The target is a PTS EIIB type-2 domain-containing protein from Bacillota. Its binding site is a strand and the loops on either side, together with neighboring helices that present several charged side chains.

Target sequence: MLHIVTICGCGMGSSVILKMNAEKALKDLDIEARLEVSDITTGKGAARTADLVLIGRELAYLVQDIDKPIIQLTSFVNKQEIKDKLREYCEANGIKQKL

The binder is a nanobody (VHH), which starts as: EVQLVESGGGLVQPGGSLRLSCAASGRTSRILIMAWYRQAPGKGRELVAGIRPSGSTNYADSVKGRFTISRDNAKNTLYLQMNSLRPEDTAVYYCAASKSLFDPDDYGDPSNMDYWGQGTLVTVSS

Predicted structure:
């Protein structure tokens, strides 16, 4: 089971959107994962125990020192971007996925 | 703890070919993007080619059609096939890798790469 941390620095709307779209992408790809939603205040600590971090491109500098894979997202509303980048992570790590 | 080791550099005549290899070892599961950069004397480090886990590639305009980047994920090895070499291709070539999956616009800033090899010298001269 993958432990995935999302880090959002925007208001409540964007973190809900990221959570919803990441959950949908994980379901569509048949990836067994635990999604932990976090913010810039607590997210670095959570990221240190994660398998994978999802973060907005503009915030990626905040996790430069975290020794974990990082997916940078340009848009939290772009469901296809999130799904494609999760697929790329799985391909790089030999993780079985649907399709 | 990722180590990158380049090989395959050397002296070659203009119009010749070389194949560079880069072996990755250590905690390679965190590597997502891999790329070749080069640095000519007195110049900054510039992108040559990058490759994503999907196999999608990006090339500097100056090498398009002449160079081919590829990776073998099973062997954790990155390659650069360099054909039709020119004197201006003379540089130290660096293998680089990132734990971040970033978009192609970000290749232009070498600080987005987390791991670097020691470099291999390519000299194109008569």
């Amino acid at each position: 089971m993958l432990h995935i941390v999302t880090i959002c620095g925007c208001g409540m709307g964007s973190s809900v959107i990221l959570k919803m779209n990441a959950e949908k992408a994980l379901k569509d790809l048949d990836i067994e994962a635990r999604l932990e939603v976090s913010d810039i205040t607590t997210g670095k600590g959570a990221a240190r125990t994660a398998d994978l971090v999802l973060i907005g491109r503009e915030l990626a500098y905040l996790v430069q020192d975290i020794d974990k894979p990082i997916i940078q997202l340009t848009s939290f509303v772009n469901k296809q971007e999130i799904k494609d980048k999760l697929r790329e992570y799985c391909e790089a790590n030999g993780i079985k996925q649907k399709l | 703890e990722v180590q990158l080791v380049e090989s395959g550099g050397g002296l070659v005549q203009p119009g010749g070919s070389l194949r560079l290899s880069c072996a990755a070892s250590g905690r390679t599961s965190r590597i997502l993007i891999m790329a070749w950069y080069r640095q000519a004397p007195g110049k900054g480090r510039e992108l040559v080619a990058g490759i994503r886990p999907s196999g999608s590639t990006n090339y500097a305009d100056s090498v398009k059609g002449r160079f081919t980047i590829s990776r073998d994920n099973a062997k954790n090895t990155l390659y650069l096939q360099m054909n039709s070499l020119r004197p201006e291709d003379t540089a130290v070539y660096y293998c680089a890798a990132s734990k971040s999956l970033f978009d192609p616009d970000d290749y232009g800033d070498p600080s987005n790469m987390d791991y670097w090899g020691q470099g291999t010298l390519v000299t194109v001269s008569s």

Numbering is sequential along each chain and follows no antibody scheme. Plausible as they may be, all the structures and binding effects here are computed, not measured.

In the starting model, Lys99 and Leu101 of CDR3 pair backbone to backbone with the target strand at Ile70 and Gln72. CDR1 lies against target Asp67, Pro69 and Tyr89, while CDR2 meets the helix bearing target Glu88 and Ala92. Each variant makes one replacement in the binder and is compared with the baseline, meaning the best design so far.

## Variant 1: Ser100Ile

The predicted affinity with Ser100Ile exceeds that of the starting design. Position 100 sits in CDR3 between the two strand-pairing residues, where serine only grazes target Ile70 and Gln72. Isoleucine packs against both, and fuller coverage of the strand probably explains the gain. Elsewhere, binder Leu32 reaches target Pro69, and framework Asn73 gains a hydrogen bond to the backbone of target Glu91. This variant becomes the baseline.

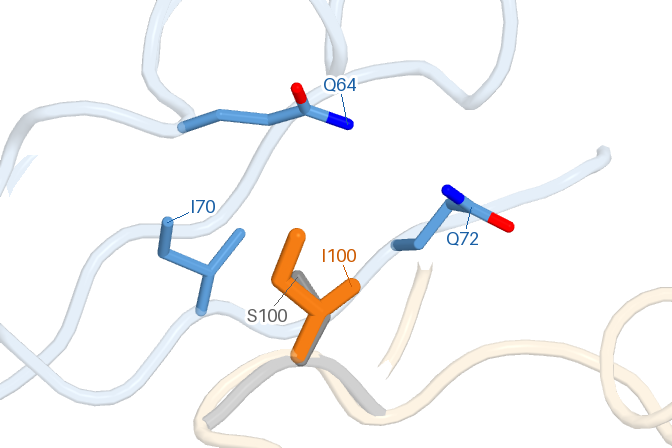
Ser100Ile beside target Gln64, Ile70 and Gln72, with the old side chain in gray, the new one in orange and target residues in blue. Dashes in these pictures mark polar contacts in a single prediction; the discussion ignores those that don't recur across predictions.

## Variant 2: Ser54His

Swapped into the baseline, Ser54His is predicted to impair binding. This CDR2 serine rests against target Glu88 and hydrogen-bonds to it. Histidine keeps both interactions and adds a backbone hydrogen bond to target Glu91, so the contacts do not explain the decline. Ser54 stays.

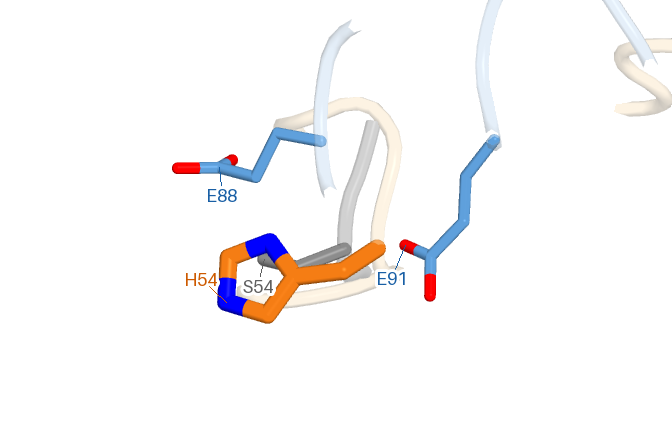
Ser54His with target Glu88 and Glu91.

## Variant 3: Lys99Arg

With Lys99Arg on the binder, computed affinity roughly matches the baseline. The CDR3 lysine hydrogen-bonds to the target backbone at Gln64 and Ile66. Arginine, which has more donor groups, extends this to target Val63 and Lys68 and preserves the strand pairing. It also trades packing against target Ile66 and Ile70 for contact with Asp67, so gains and losses may cancel. Lys99 is kept.

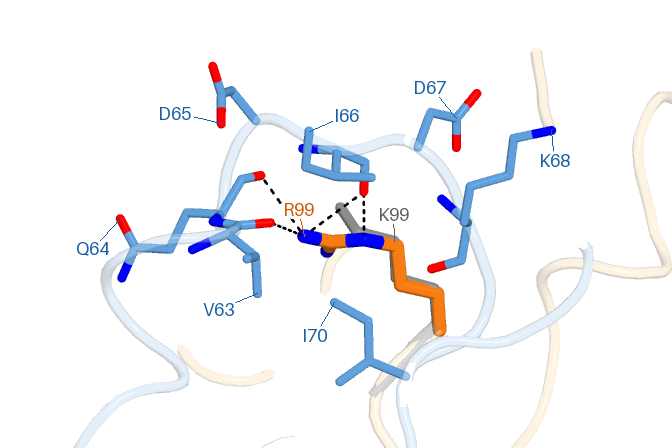
Lys99Arg with target Val63 through Lys68, and Ile70.

## Variant 4: Ile100Leu

Modelled binding worsens with Ile100Leu. Both isomers touch target Ile70 and Gln72, but their surroundings differ. Binder Asp106 gains a hydrogen bond to target Gln72, while binder Leu32, Asn73 and Lys99 lose interactions with target Tyr89, Glu91 and Ile66, respectively. Leucine branches farther from the backbone and may seat the nanobody less well. The baseline keeps Ile100.

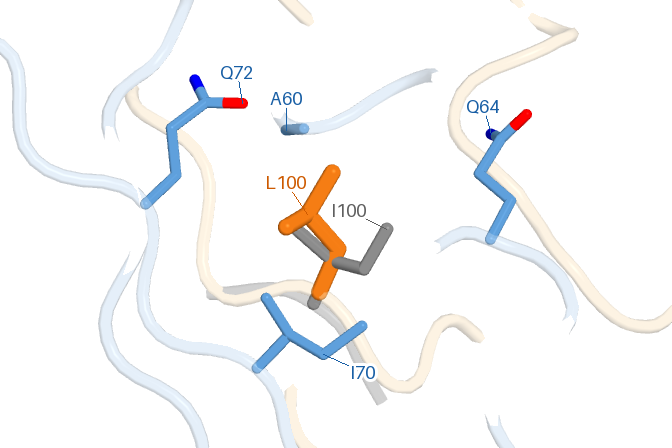
Ile100Leu with target Ala60, Gln64, Ile70 and Gln72.

## Variant 5: Arg30Asn

The model suggests that Arg30Asn enhances recognition of the target. In CDR1, arginine forms a salt bridge with target Asp67 but also brings its positive charge close to target Lys68. Neutral asparagine hydrogen-bonds to Asp67 and lies against Lys68. Relief of that repulsion plausibly outweighs the lost salt bridge, a reminder to look at the neighbors of any charge pair. Asn30 is carried forward with Ile100.

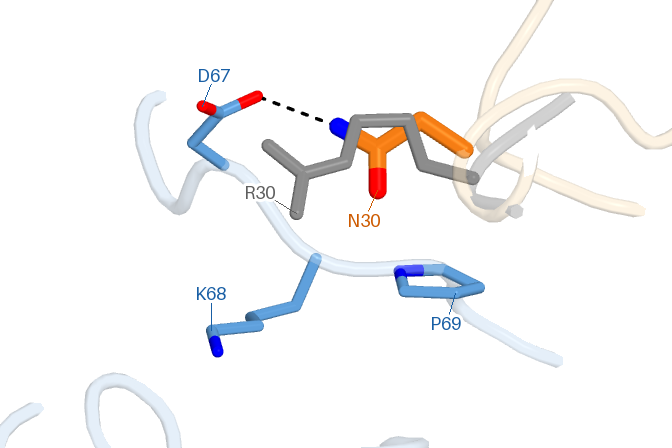
Arg30Asn with target Asp67, Lys68 and Pro69.

## Variant 6: Thr28Leu

The affinity expected from Thr28Leu about equals that of the baseline. This CDR1 threonine only brushes target Asn93, and leucine finds no lasting partner, so its extra hydrophobic surface appears to go unused. Some contacts lapse elsewhere, including the hydrogen bond from binder Ser54 to target Glu88, without evident cost. Thr28 remains.

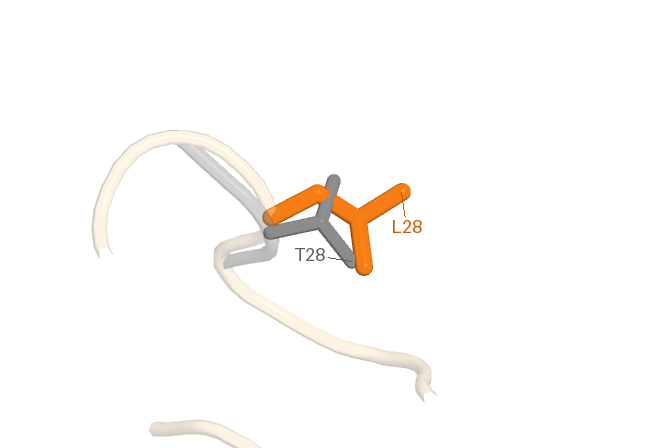
Thr28Leu, with no target residue near enough to be drawn.

## Variant 7: Leu32Phe

Introducing Leu32Phe weakens predicted binding. The CDR1 leucine sits against target Pro69 and Tyr89. Phenylalanine keeps these contacts and also reaches target Leu52, Ile70 and Ile71. More contact would ordinarily look helpful, but the rigid ring may crowd a hydrophobic patch next to the paired strand. The replacement is dropped.

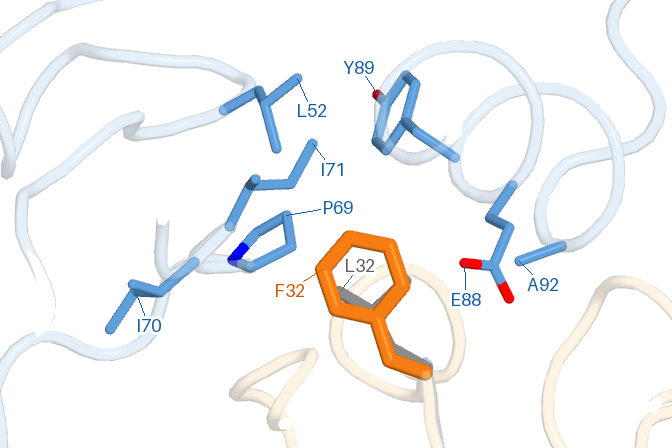
Leu32Phe among target residues including Leu52, Pro69, Ile70, Ile71 and Tyr89.

## Variant 8: Arg52Glu

For the Arg52Glu variant, computed affinity falls below the baseline. The CDR2 arginine forms a salt bridge with target Glu88. Glutamate still touches that residue, but now two negative charges face each other. Turning attraction into repulsion is the likely cause, and small contact gains at binder Pro53 and Ser54 do not make up for it. Arg52 is retained.

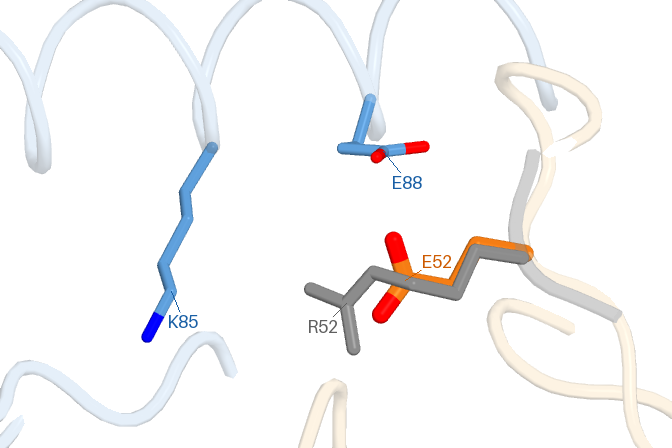
Arg52Glu with target Lys85 and Glu88.

## Variant 9: Ile100Asn

Predicted binding improves with Ile100Asn. Isoleucine offers only packing against target Ile70 and Gln72. Asparagine still rests on Ile70, while its amide hydrogen-bonds to target Gln64 and Gln72. Next door, binder Lys99 also settles against target Gln64. The position seems to reward a side chain that both covers the strand and satisfies the nearby glutamines. The baseline now carries Asn30 and Asn100.

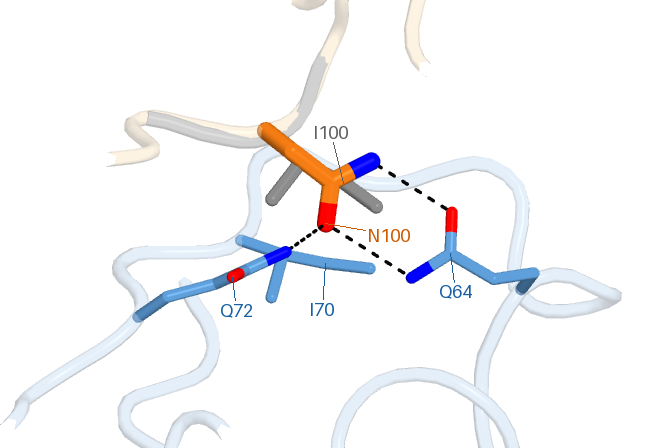
Ile100Asn with target Gln64, Ile70 and Gln72.

## Variant 10: Asp103Gly

According to the model, Asp103Gly has little effect on recognition. The CDR3 aspartate makes salt bridges with target Arg57 and Lys85, but also lies near the negative charge of target Glu81. Glycine has no stable contact at all. Losing attraction and repulsion together may even out, and salt bridges exposed to water often contribute little. Asp103 stays in place.

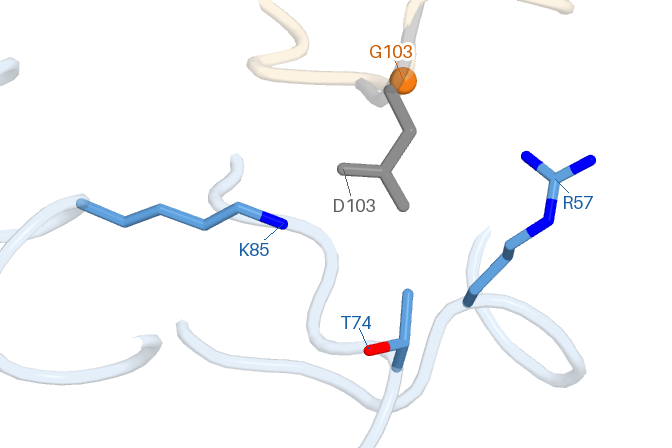
Asp103Gly with target Arg57, Thr74 and Lys85.

## Variant 11: Phe102Thr

Phe102Thr confers a predicted affinity on a par with the baseline. Despite its size, this CDR3 phenylalanine only skims target Gln72. Threonine makes closer contact there, while binder Asn30 loses a hydrogen bond to the backbone of target Asp67. The aromatic ring appears to add little to the interface, but with no gain the baseline is unchanged.

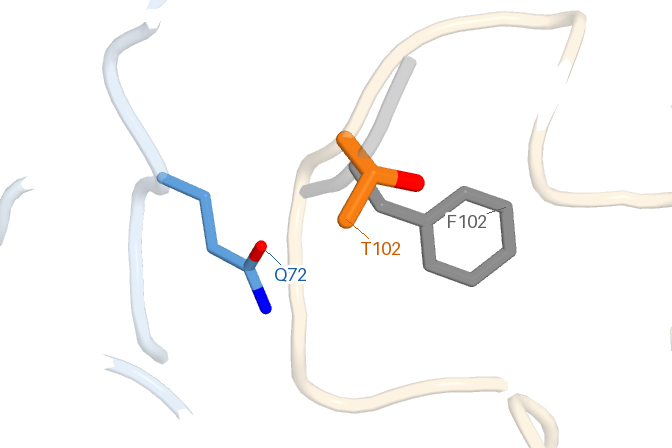
Phe102Thr with target Gln72.

## Variant 12: Ser54Met

Placed in the baseline, Ser54Met leaves modelled binding essentially unaltered. Serine's hydrogen bond to target Glu88 disappears, and methionine instead lies along target Arg87, Glu88 and Glu91. The flexible chain may repay the lost bond through packing, which suggests that size alone is not histidine's problem at this position. Ser54 is kept.

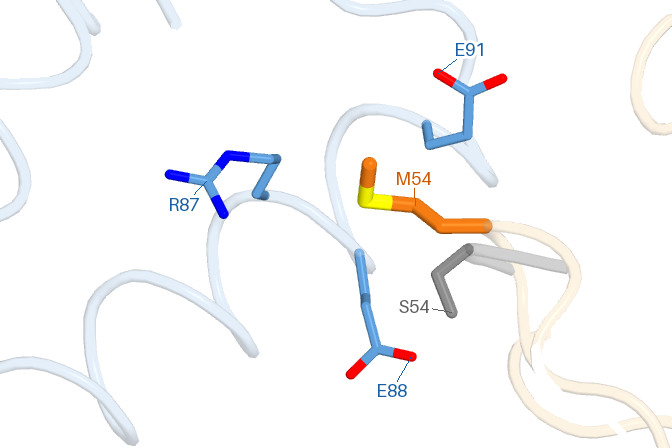
Ser54Met with target Arg87, Glu88 and Glu91.

## Variant 13: Ser29Thr

With Ser29Thr on the binder, expected affinity is about level with the baseline. Either side chain at this CDR1 position makes only glancing contact with target Pro69 and Asn93. The added methyl group apparently finds nothing to fill, and the replacement is not adopted.

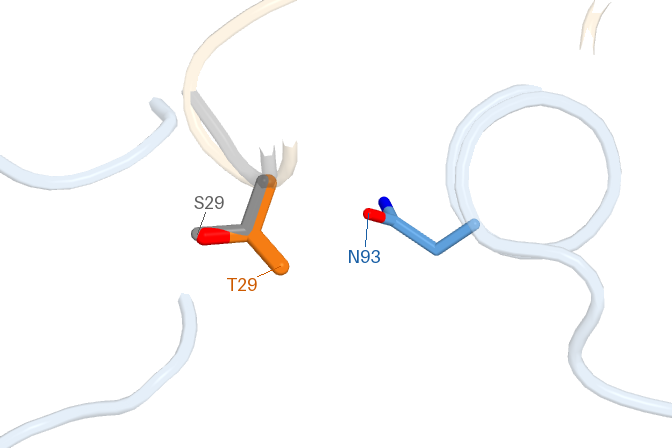
Ser29Thr with target Asn93.

## Variant 14: Pro53Val

Computed binding worsens sharply with Pro53Val. Proline and valine both sit against target Glu88 and Ala92, so the local contacts do not account for so large a drop. Farther away, binder Arg27 and Asn73 lose their hydrogen bonds to the target backbone at Asp67 and Glu91. Proline's ring restricts the backbone and may hold CDR2 in a shape that suits the wider interface. Pro53 remains.

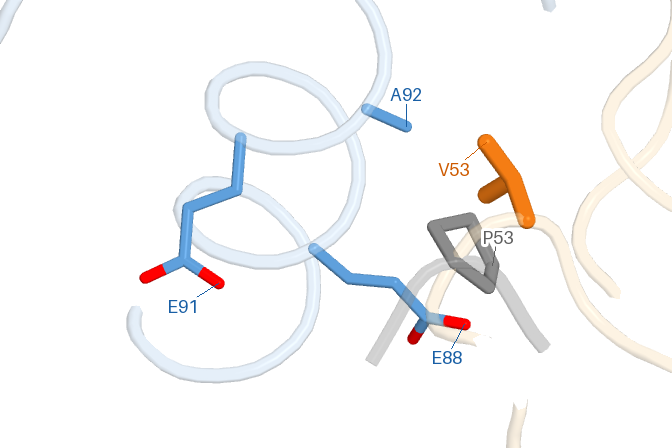
Pro53Val with target Glu88, Glu91 and Ala92.

## Variant 15: Phe102Met

The model indicates that Phe102Met makes no real difference to recognition. Like phenylalanine, methionine scarcely reaches target Gln72. A few contacts shift elsewhere, including loss of the salt bridge between binder Asp103 and target Arg57. Together with the threonine result, this points to a tolerant position. Phe102 stays.

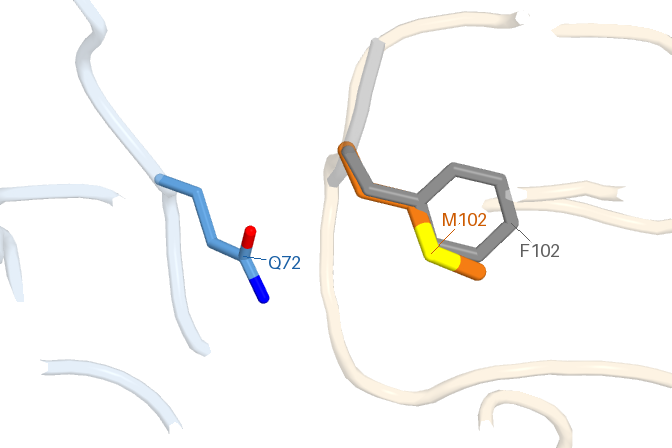
Phe102Met with target Gln72.

## Variant 16: Arg27Lys

The affinity predicted for Arg27Lys is much the same as the baseline's. This CDR1 arginine lies against target Asp67, forming a salt bridge to its side chain and a hydrogen bond to its backbone. Lysine gives up the packing but reproduces both polar interactions, which seems sufficient. Both residues sit near the like charge of target Lys68. Arg27 is retained.

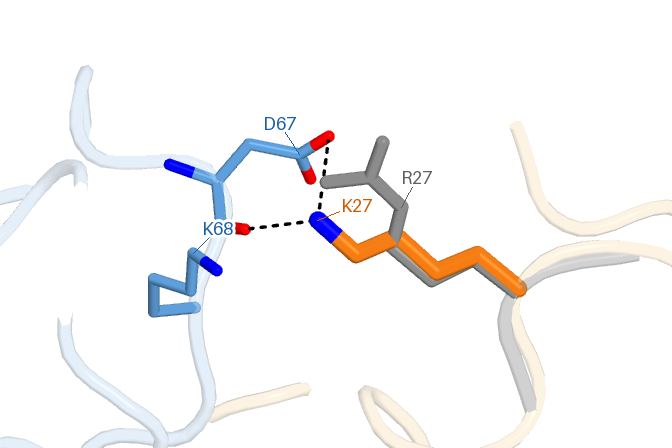
Arg27Lys with target Asp67 and Lys68.

## Variant 17: Pro53Lys

Swapping in Pro53Lys is expected to impair binding. Lysine keeps contact with target Ala92 and adds a hydrogen bond to target Asn93, but neither it nor binder Arg52 now packs against target Glu88. As with valine, binder Arg27 and Asn73 lose their bonds to the target backbone, which again suggests a structural role for proline. The replacement is set aside.

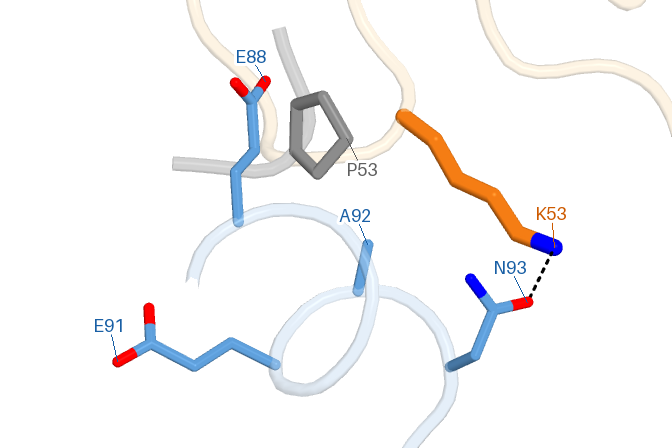
Pro53Lys with target Glu88, Glu91, Ala92 and Asn93.

## Variant 18: Arg27Phe

For the Arg27Phe variant, modelled affinity falls far below the baseline. Phenylalanine can supply neither the salt bridge nor the hydrogen bond to target Asp67, and it makes no persistent contact of its own. Binder Asn73 and Asp103 also lose bonds to target Glu91 and Arg57. Since lysine is tolerated here, the important feature is probably a positively charged hydrogen-bond donor. Arg27 stays.

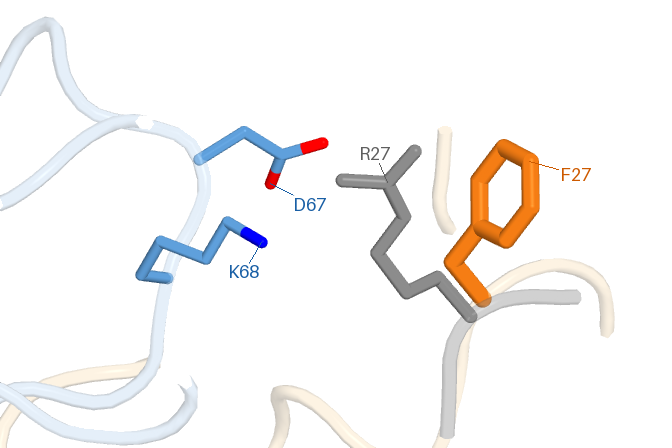
Arg27Phe with target Asp67 and Lys68.

## What this target wants from a binder

The best design overall is variant 9, which differs from the start by Arg30Asn + Ser100Asn and is predicted to bind far better. Its interface is modelled with confidence.

Its sequence is: EVQLVESGGGLVQPGGSLRLSCAASGRTSNILIMAWYRQAPGKGRELVAGIRPSGSTNYADSVKGRFTISRDNAKNTLYLQMNSLRPEDTAVYYCAASKNLFDPDDYGDPSNMDYWGQGTLVTVSS

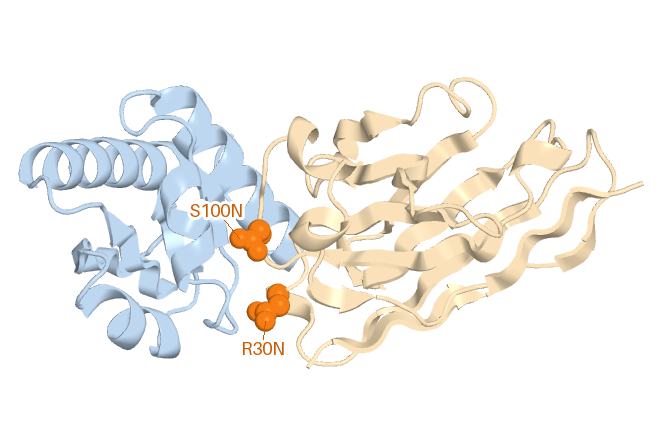
The whole final complex, with the target in pale blue, the binder in pale orange and the Arg30Asn + Ser100Asn side chains as orange spheres.

The predictions favor a CDR3 that pairs with the target strand through the backbones of binder Lys99 and Leu101. The leucine also lies against target Ile71, Lys85 and Glu88, though no variant tests it. Between them, position 100 does best with asparagine, a compact amide that covers target Ile70 and hydrogen-bonds to target Gln64 and Gln72.

In CDR1, they favor arginine or lysine at position 27 to engage target Asp67, neutral asparagine at 30 beside target Lys68, and leucine over phenylalanine at 32. In CDR2, they favor a positive Arg52 opposite target Glu88, proline at 53, and serine or methionine at 54. Binder positions 28, 29, 102 and 103 tolerate the replacements tried, as does 99 with arginine, but gain nothing from them.

The replacements to avoid most, by these predictions, are phenylalanine at binder position 27 and valine at 53. Lysine at 53, an acid at 52, rings at 32 or 54 and leucine at 100 are also disfavored. Extra contacts alone are a poor guide on this surface, where predicted binding seems to depend more on matching local charge, shape and hydrogen-bonding partners.